The binder covered a mostly helical surface of the target, a lysozyme inhibitor LprI-like N-terminal domain-containing protein from Sphingomonas. All structures and binding effects described here were computed, and none was measured.

Target sequence: MLLAALMVPVAAQAQWPKPVEARLTATYRQCMASGAAALGQTLAMNVCQSEELERQDARLNQAYVMVMKRLSPRRKASLRRSERAWIAQRDRSCKAAADRYAGGTAAPLEFQGCQLRMTIERTLWLERYR

Starting minibinder, 66 residues: DDDDDDDIFKFLSPELQKKLSPKLRRAIRRQFFYYMISSDDDDDDDEEQKAKKIMKKIAKQIKLLQ

Backbone model:
């Protein structure tokens, strides 16, 4: 009677805020649902994540450029420093999260998944930047 | 330029190198970056030896990919 709910891998839906999760592309979801990635081969799943991170980096850069267009020179310099610091912080935070997997093949999945989430979060933040 | 930073694939056999798509190469570079910044292997004084060990792990994953 309680079997069906336990059979669904729900980690992504439990860990991500809905607005962030909604930004994942259909291409990413199709990639993860197909081929070797759907069979759980970690390198194939990493390919899906890597390609989505390229797309989300482009969205981040677009949001960043739109903000920079309307800032004074001093505010441009401040945001540039903030963005560099944020990149370093993202990578440190995501390494810490991934290291819980003790260097197994799940660790790179956690690392890139964390980077993906934080990149989308930063994009949303920049889109609301005044 | 930084073209020499991409020679991590030299640790793979020529047969494996020929099978690497651009998408797969990007994913491998991201895995490699993660393992390089990991603190689990400070015994190796030579960055080249650390890179070789990492690429051996990745090669196993490539061979599993059909």
């Amino acid at each position: 009677m309680l079997l069906a709910a336990l059979m669904v891998p729900v980690a992504a839906q439990a860990q991500w805020p809905k607005p962030v999760e909604a930004r994942l592309t259909a291409t990413y979801r199709q990639c993860m649902a197909s081929g070797a990635a759907a069979l759980g081969q970690t390198l194939a799943m990493n390919v899906c994540q890597s390609e989505e991170l390229e797309r989300q980096d482009a969205r981040l850069n677009q949001a960043y450029v739109m903000v920079m267009k309307r800032l004074s020179p001093r505010r441009k310099a401040s945001l540039r420093r903030s963005e560099r610091a944020w990149i370093a912080q993202r990578d440190r935070s995501c390494k810490a999260a991934a290291d819980r997997y003790a260097g197994g093949t799940a660790a790179p999945l956690e690392f890139q998944g964390c980077q993906l989430r934080m990149t989308i979060e930063r994009t949303l933040w920049l889109e609301r930047y005044r | 330029d930084d073209d020499d930073d991409d020679d991590i694939f030299k640790f793979l056999s020529p047969e494996l190198q020929k099978k690497l798509s651009p998408k797969l190469r990007r994913a491998i570079r991201r895995q490699f970056f993660y393992y390089m910044i990991s603190s689990d292997d400070d015994d190796d004084d030579d960055e080249e030896q650390k890179a070789k060990k990492i690429m051996k792990k990745i090669a196993k994953q490539i061979k599993l990919l059909q």

This surface combined nonpolar side chains (Leu43, Val47, Pro108, Phe111) with acidic ones (Glu51, Glu54, Asp99). The binder's second helix lay across it, pairing Arg26 and Arg30 with the glutamates and placing Phe33, Tyr34 and Ile37 against target Phe111. The end of its third helix reached target Gln41, Thr42 and Leu43. Every substitution was made in the binder, and each design was compared with the incumbent, the best design up to that point.

## Design 1: positions 24 and 62

Changing Leu24 to Ile and Ile62 to Phe was expected to hurt badly. Leu24, in the second helix, had rested against target Leu43, which Ile62 in the third helix only grazed. The new complex could not be modelled reliably, and the two effects could not be separated.

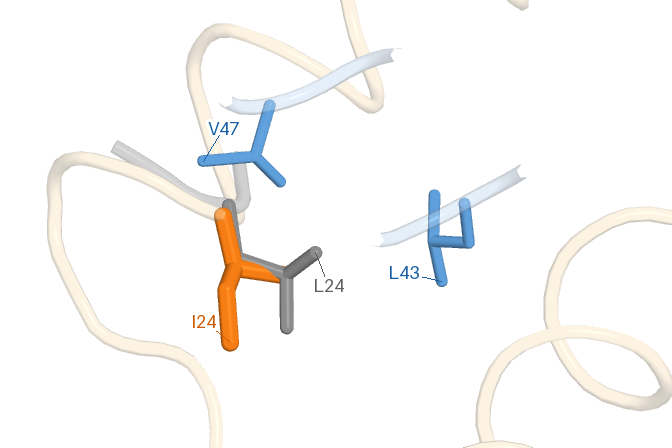
Binder Leu24 to Ile beside target Leu43 and Val47, with the old side chain in gray, the new one in orange and the target's residues in blue. Throughout, dashed lines are the polar contacts of just the one model drawn; the text follows the consensus of the predictions, so the two can differ.

## Design 2: position 24

Leu24 to Ala, alone, scored far below the incumbent. No dependable binding arrangement emerged. Alanine's methyl group is probably too short to cover target Leu43, which suggested that this hydrophobic contact helped anchor the binder.

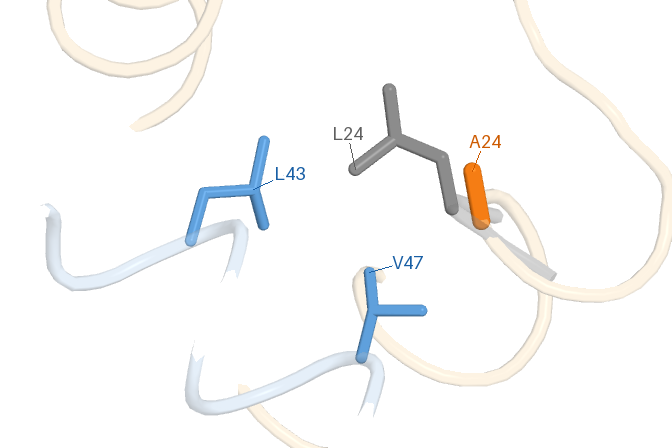
Binder Leu24 to Ala, with target Leu43 and Val47.

## Design 3: position 31

Gln31 to Asn gave a poorer predicted binder. In the second helix, glutamine had hydrogen-bonded to target Asn46 and lain against both Asn46 and Pro108. The shorter amide kept that bond and added one to target Gln112, but lost its close fit against Asn46. The salt bridge to target Glu54 also passed from binder Arg30 to Arg26. Extra hydrogen bonding apparently did not make up for these shifts.

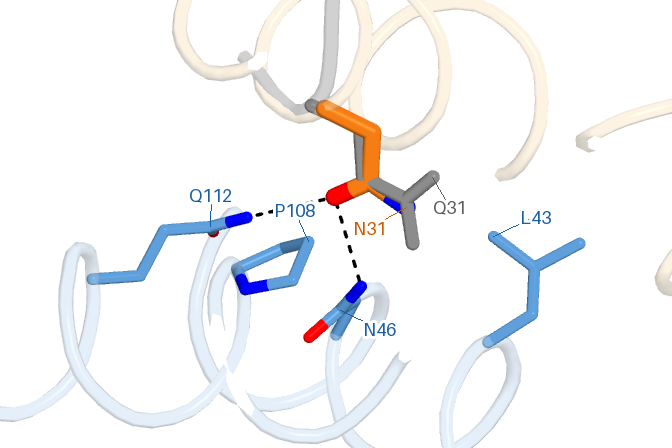
Binder Gln31 to Asn among target Leu43, Asn46, Pro108 and Gln112.

## Design 4: positions 31 and 35

Together, Gln31 to Leu and Tyr35 to Thr were expected to reduce affinity sharply. Both original residues had contacted target Pro108, and the altered binder could not be placed with confidence. A poor fit for leucine or the loss of the aromatic ring could have been responsible.

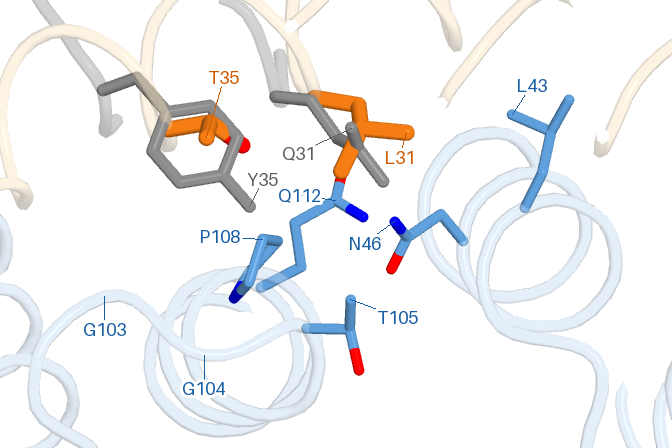
Binder Gln31 to Leu and Tyr35 to Thr near target Asn46, Gly104 and Pro108.

## Design 5: positions 39 and 65

With Ser39 to Asn and Leu65 to Ile, the design scored about level with the incumbent, which stayed. Binder loop position 39 only brushed target Lys95 either way. In the third helix, Ile65 kept leucine's contact with target Leu43 and traded Gln41 for Ala44, so either nonpolar shape seemed acceptable.

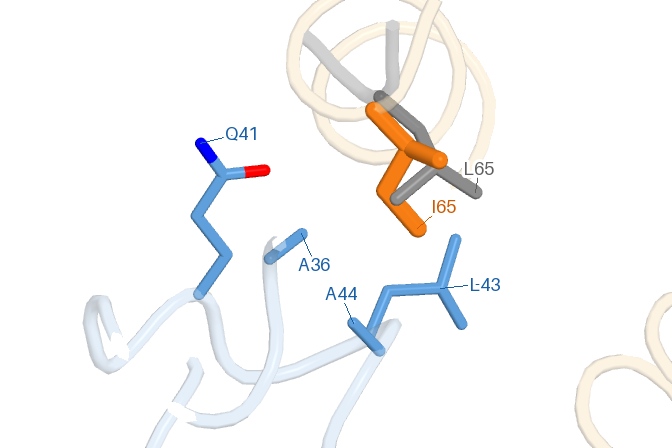
Binder Leu65 to Ile beside target Gln41, Leu43 and Ala44.

## Design 6: positions 19 and 35

Lys19 to Leu with Tyr35 to Glu was expected to make little difference, and neither was kept. Position 19, in the binder's first helix, made no lasting target contact before or after. Glutamate retained only a trace of tyrosine's contact with target Pro108, and binder Gln31 lost its fit against target Asn46. The contacts did not explain why these losses were tolerated.

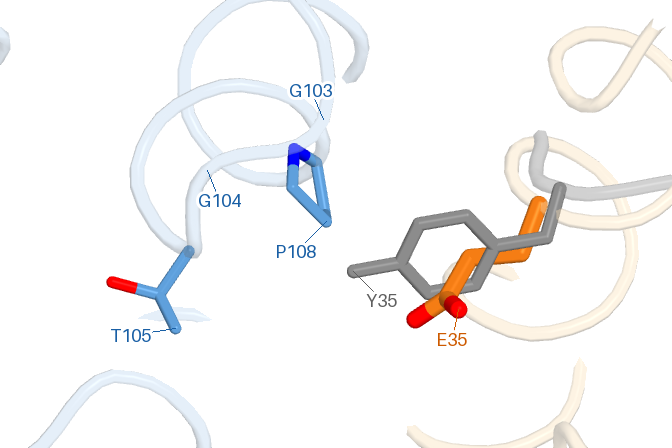
Binder Tyr35 to Glu near target Gly103, Gly104, Thr105 and Pro108.

## Design 7: position 23

Lys23 to Ile produced a much poorer predicted binder. Lysine, in the second helix, had lain alongside target Glu51, and the variant yielded no trustworthy complex. Removing a positive charge beside an acidic patch may have contributed, although the lysine had formed no salt bridge.

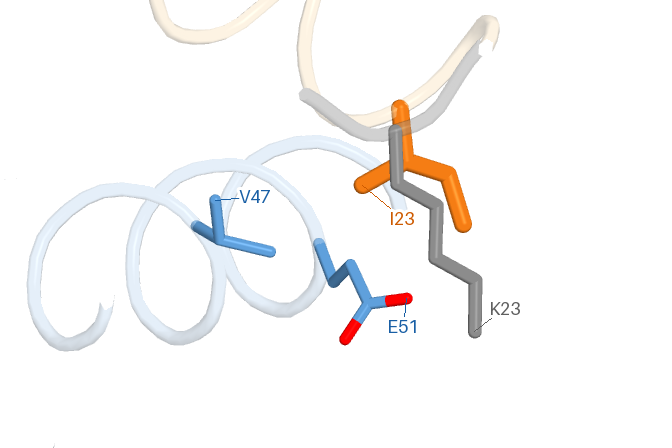
Binder Lys23 to Ile, with target Val47 and Glu51.

## Design 8: positions 30 and 62

The combination of Arg30 to Tyr and Ile62 to Ala scored below the incumbent. Arginine had formed a salt bridge with target Glu54, hydrogen-bonded to Ser50 and stretched along Leu53 and Gln112. Of these target partners, tyrosine kept only Gln112, while meeting Phe111 and hydrogen-bonding to Gln115. Binder Arg26 took over the bridge to Glu54, and position 62 stayed at the fringe of target Leu43. Losing arginine's network seemed the likelier cause, though it was not tested alone.

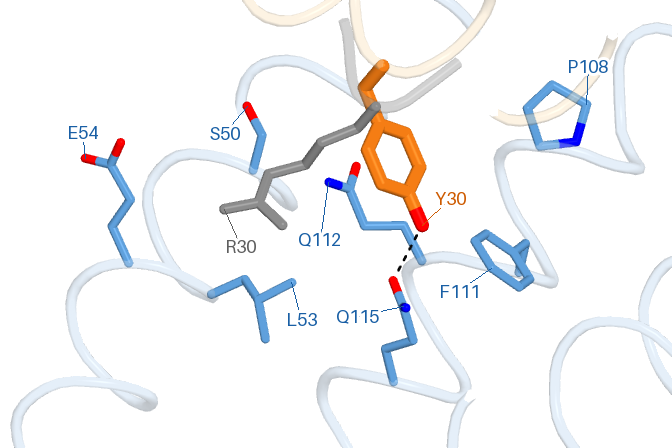
Binder Arg30 to Tyr among target Ser50, Glu54, Phe111, Gln112 and Gln115.

## Design 9: position 31

Gln31 to Val was expected to enhance affinity, and this design became the incumbent. Valine gave up the hydrogen bond to target Asn46 but still sat snugly against Asn46 and Pro108. Binder Tyr34 and Tyr35 gained hydrogen bonds to the target backbone at Asp99 and Gly104, respectively. Set beside the asparagine result, this suggested that a compact nonpolar fit mattered more at position 31 than an amide's hydrogen bonds.

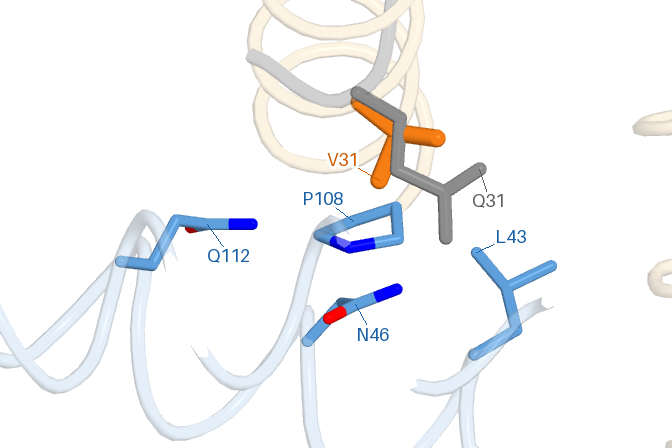
Binder Gln31 to Val among target Leu43, Asn46, Pro108 and Gln112.

## Design 10: positions 45 and 64

Added to the Val31 design, Asp45 to Leu and Leu64 to Ile gave a better predicted binder, and both were carried forward. Binder loop position 45 had no persistent target contact, and position 64 in the third helix only skimmed target Gln41, before and after. Binder Tyr34 lost its bond to the backbone of target Asp99, and binder Leu65 lost contact with Gln41. These contacts did not account for the gain, and neither substitution could be credited alone.

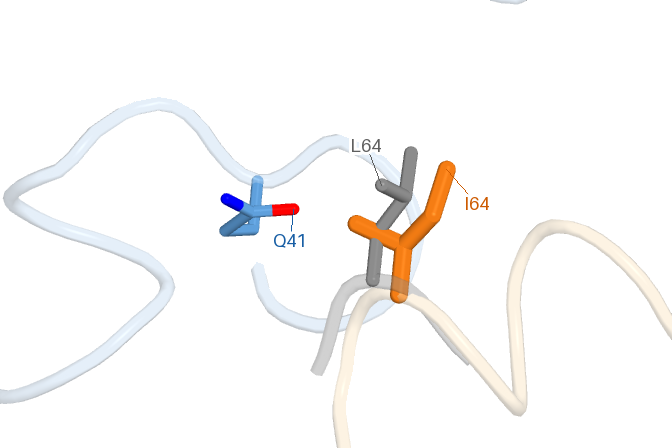
Binder Leu64 to Ile next to target Gln41.

## Design 11: positions 24 and 30

Leu24 to Gln plus Arg30 to Tyr scored far below the new incumbent. No reliable complex was obtained. The pair put a polar amide where leucine had covered target Leu43 and removed the charge facing target Glu54. Earlier designs made either a plausible source of harm.

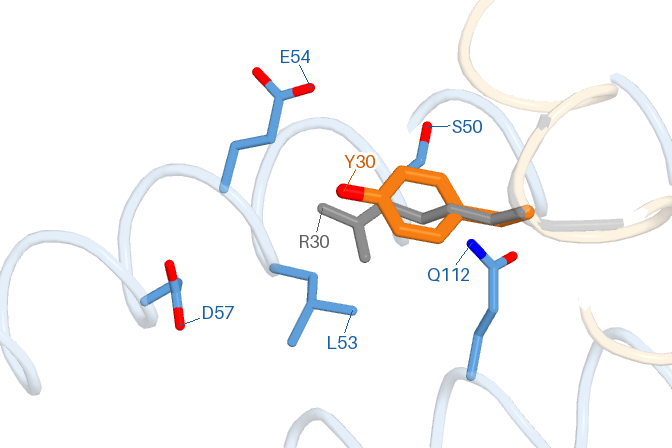
Binder Arg30 to Tyr near target Ser50, Leu53, Glu54 and Gln112.

## Design 12: position 23

Lys23 to Pro was expected to hurt. Proline still touched target Glu51, so a lost contact was not the explanation. Like isoleucine, it lacks lysine's charge and flexible reach, which may have mattered in both cases. Why isoleucine had cost more was unclear.

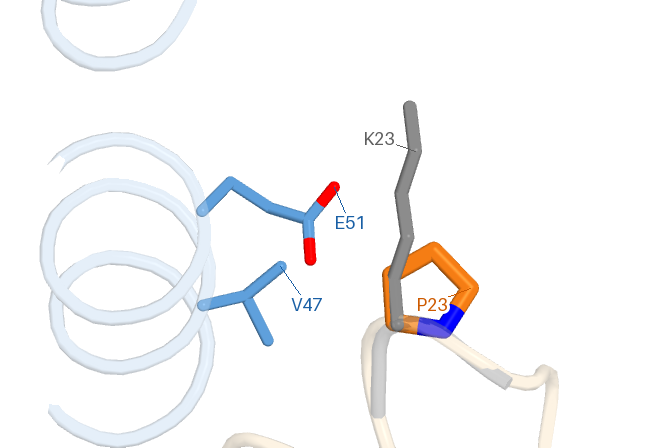
Binder Lys23 to Pro beside target Val47 and Glu51.

## Design 13: position 64

Ile64 to Ala left predicted affinity about unchanged and was not adopted. Either side chain made only glancing contact with target Gln41, while binder Leu65 shifted from target Ala44 to Gln41. Bulk at this edge position appeared dispensable.

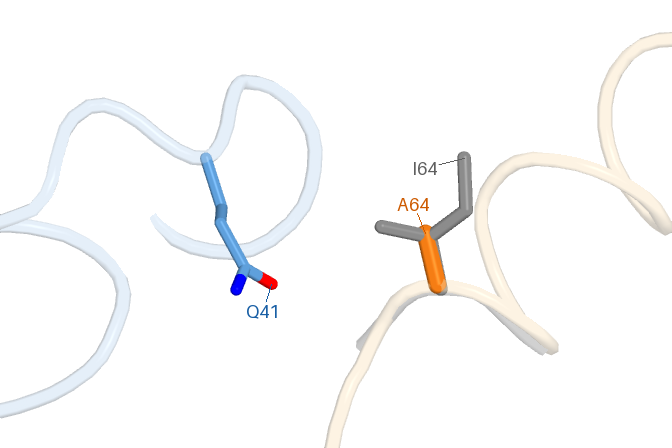
Binder Ile64 to Ala next to target Gln41.

## Design 14: position 35

On its own, Tyr35 to Glu was expected to reduce affinity greatly. Tyrosine had leaned on target Pro108, and with glutamate the binder found no convincing placement. An aromatic ring generally suits a proline surface better than a carboxylate does, yet design 6 had tolerated this substitution. That design carried Leu19 and Gln31 and lacked the changes at 45 and 64, so reliance on Tyr35 apparently depended on the rest of the binder.

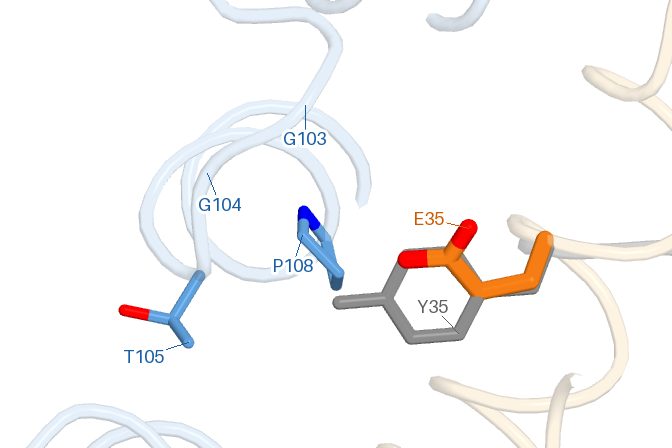
Binder Tyr35 to Glu, with target Gly103, Gly104, Thr105 and Pro108.

## Design 15: positions 23 and 64

Pairing Lys23 to Pro with Ile64 to Ala made a poorer predicted binder. Pro23 stayed against target Glu51, Ala64 hardly reached target Gln41, and binder Leu65 again moved from target Ala44 to Gln41. The single substitutions in designs 12 and 13 pointed to proline as the cause.

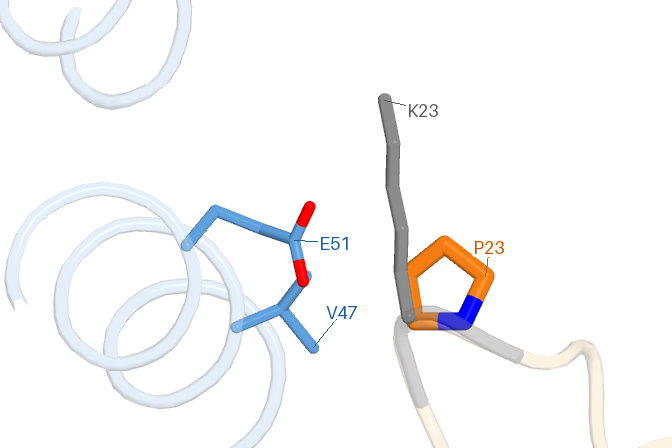
Binder Lys23 to Pro near target Val47 and Glu51.

## Design 16: positions 7 and 47

Asp7 to Gln and Glu47 to Asp were together expected neither to help nor to hurt, and the incumbent stood. Neither binder site, in a loop and the third helix respectively, engaged the target steadily in either form. Binder Leu65 exchanged target Ala44 for Gln41 without evident cost.

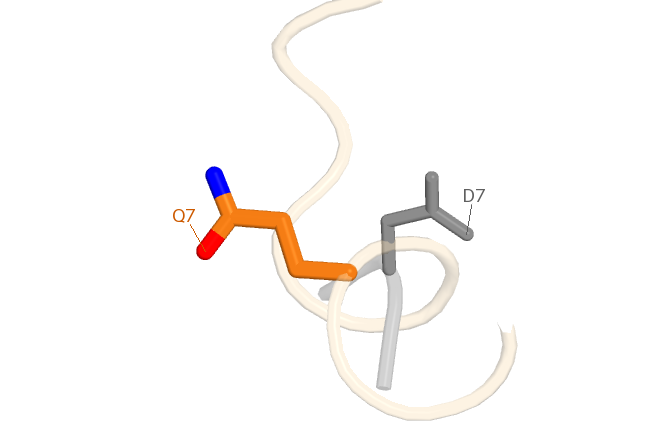
Binder Asp7 to Gln, with no target residue close enough to be drawn.

## What the predictions favored

Design 10 was the best overall. It carried Gln31 to Val, Asp45 to Leu and Leu64 to Ile, and was a far better predicted binder than the start, with a confidently modelled interface.

Final sequence: DDDDDDDIFKFLSPELQKKLSPKLRRAIRRVFFYYMISSDDDDDLDEEQKAKKIMKKIAKQIKILQ

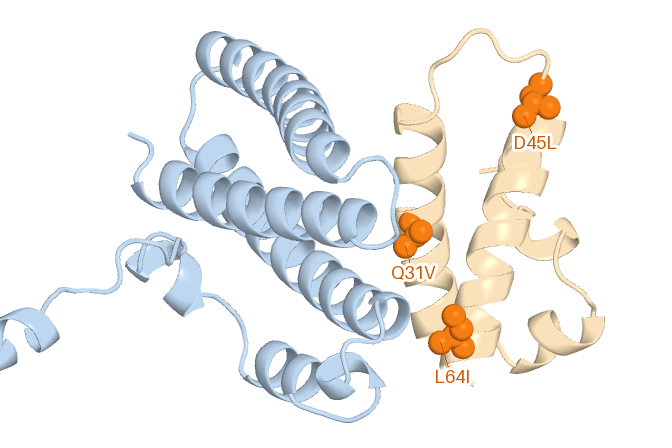
The whole final complex, with the target in pale blue, the binder in pale orange and the side chains that differ from the start as orange spheres.

The predictions favored an interface carried by the binder's second helix. Positive side chains suited the acidic patch: Lys23 and Arg26 at target Glu51, and Arg30 at target Glu54 and Ser50. Leucine at binder position 24 covered target Leu43, supported by Gln61 and Leu65 from the third helix. At position 31, compact, nonpolar valine was preferred against target Asn46 and Pro108. Aromatic Tyr35 met target Pro108, while binder Phe33, Tyr34 and Ile37, which were never varied, surrounded target Phe111, with Tyr34 also hydrogen-bonding to target Asp99.

The binder residues to avoid, by these predictions, were alanine at 24, isoleucine or proline at 23, asparagine at 31 and, in the final sequence, glutamate at 35. Tyrosine at 30 and isoleucine or glutamine at 24 also looked unfavorable, although each was tried only alongside another substitution.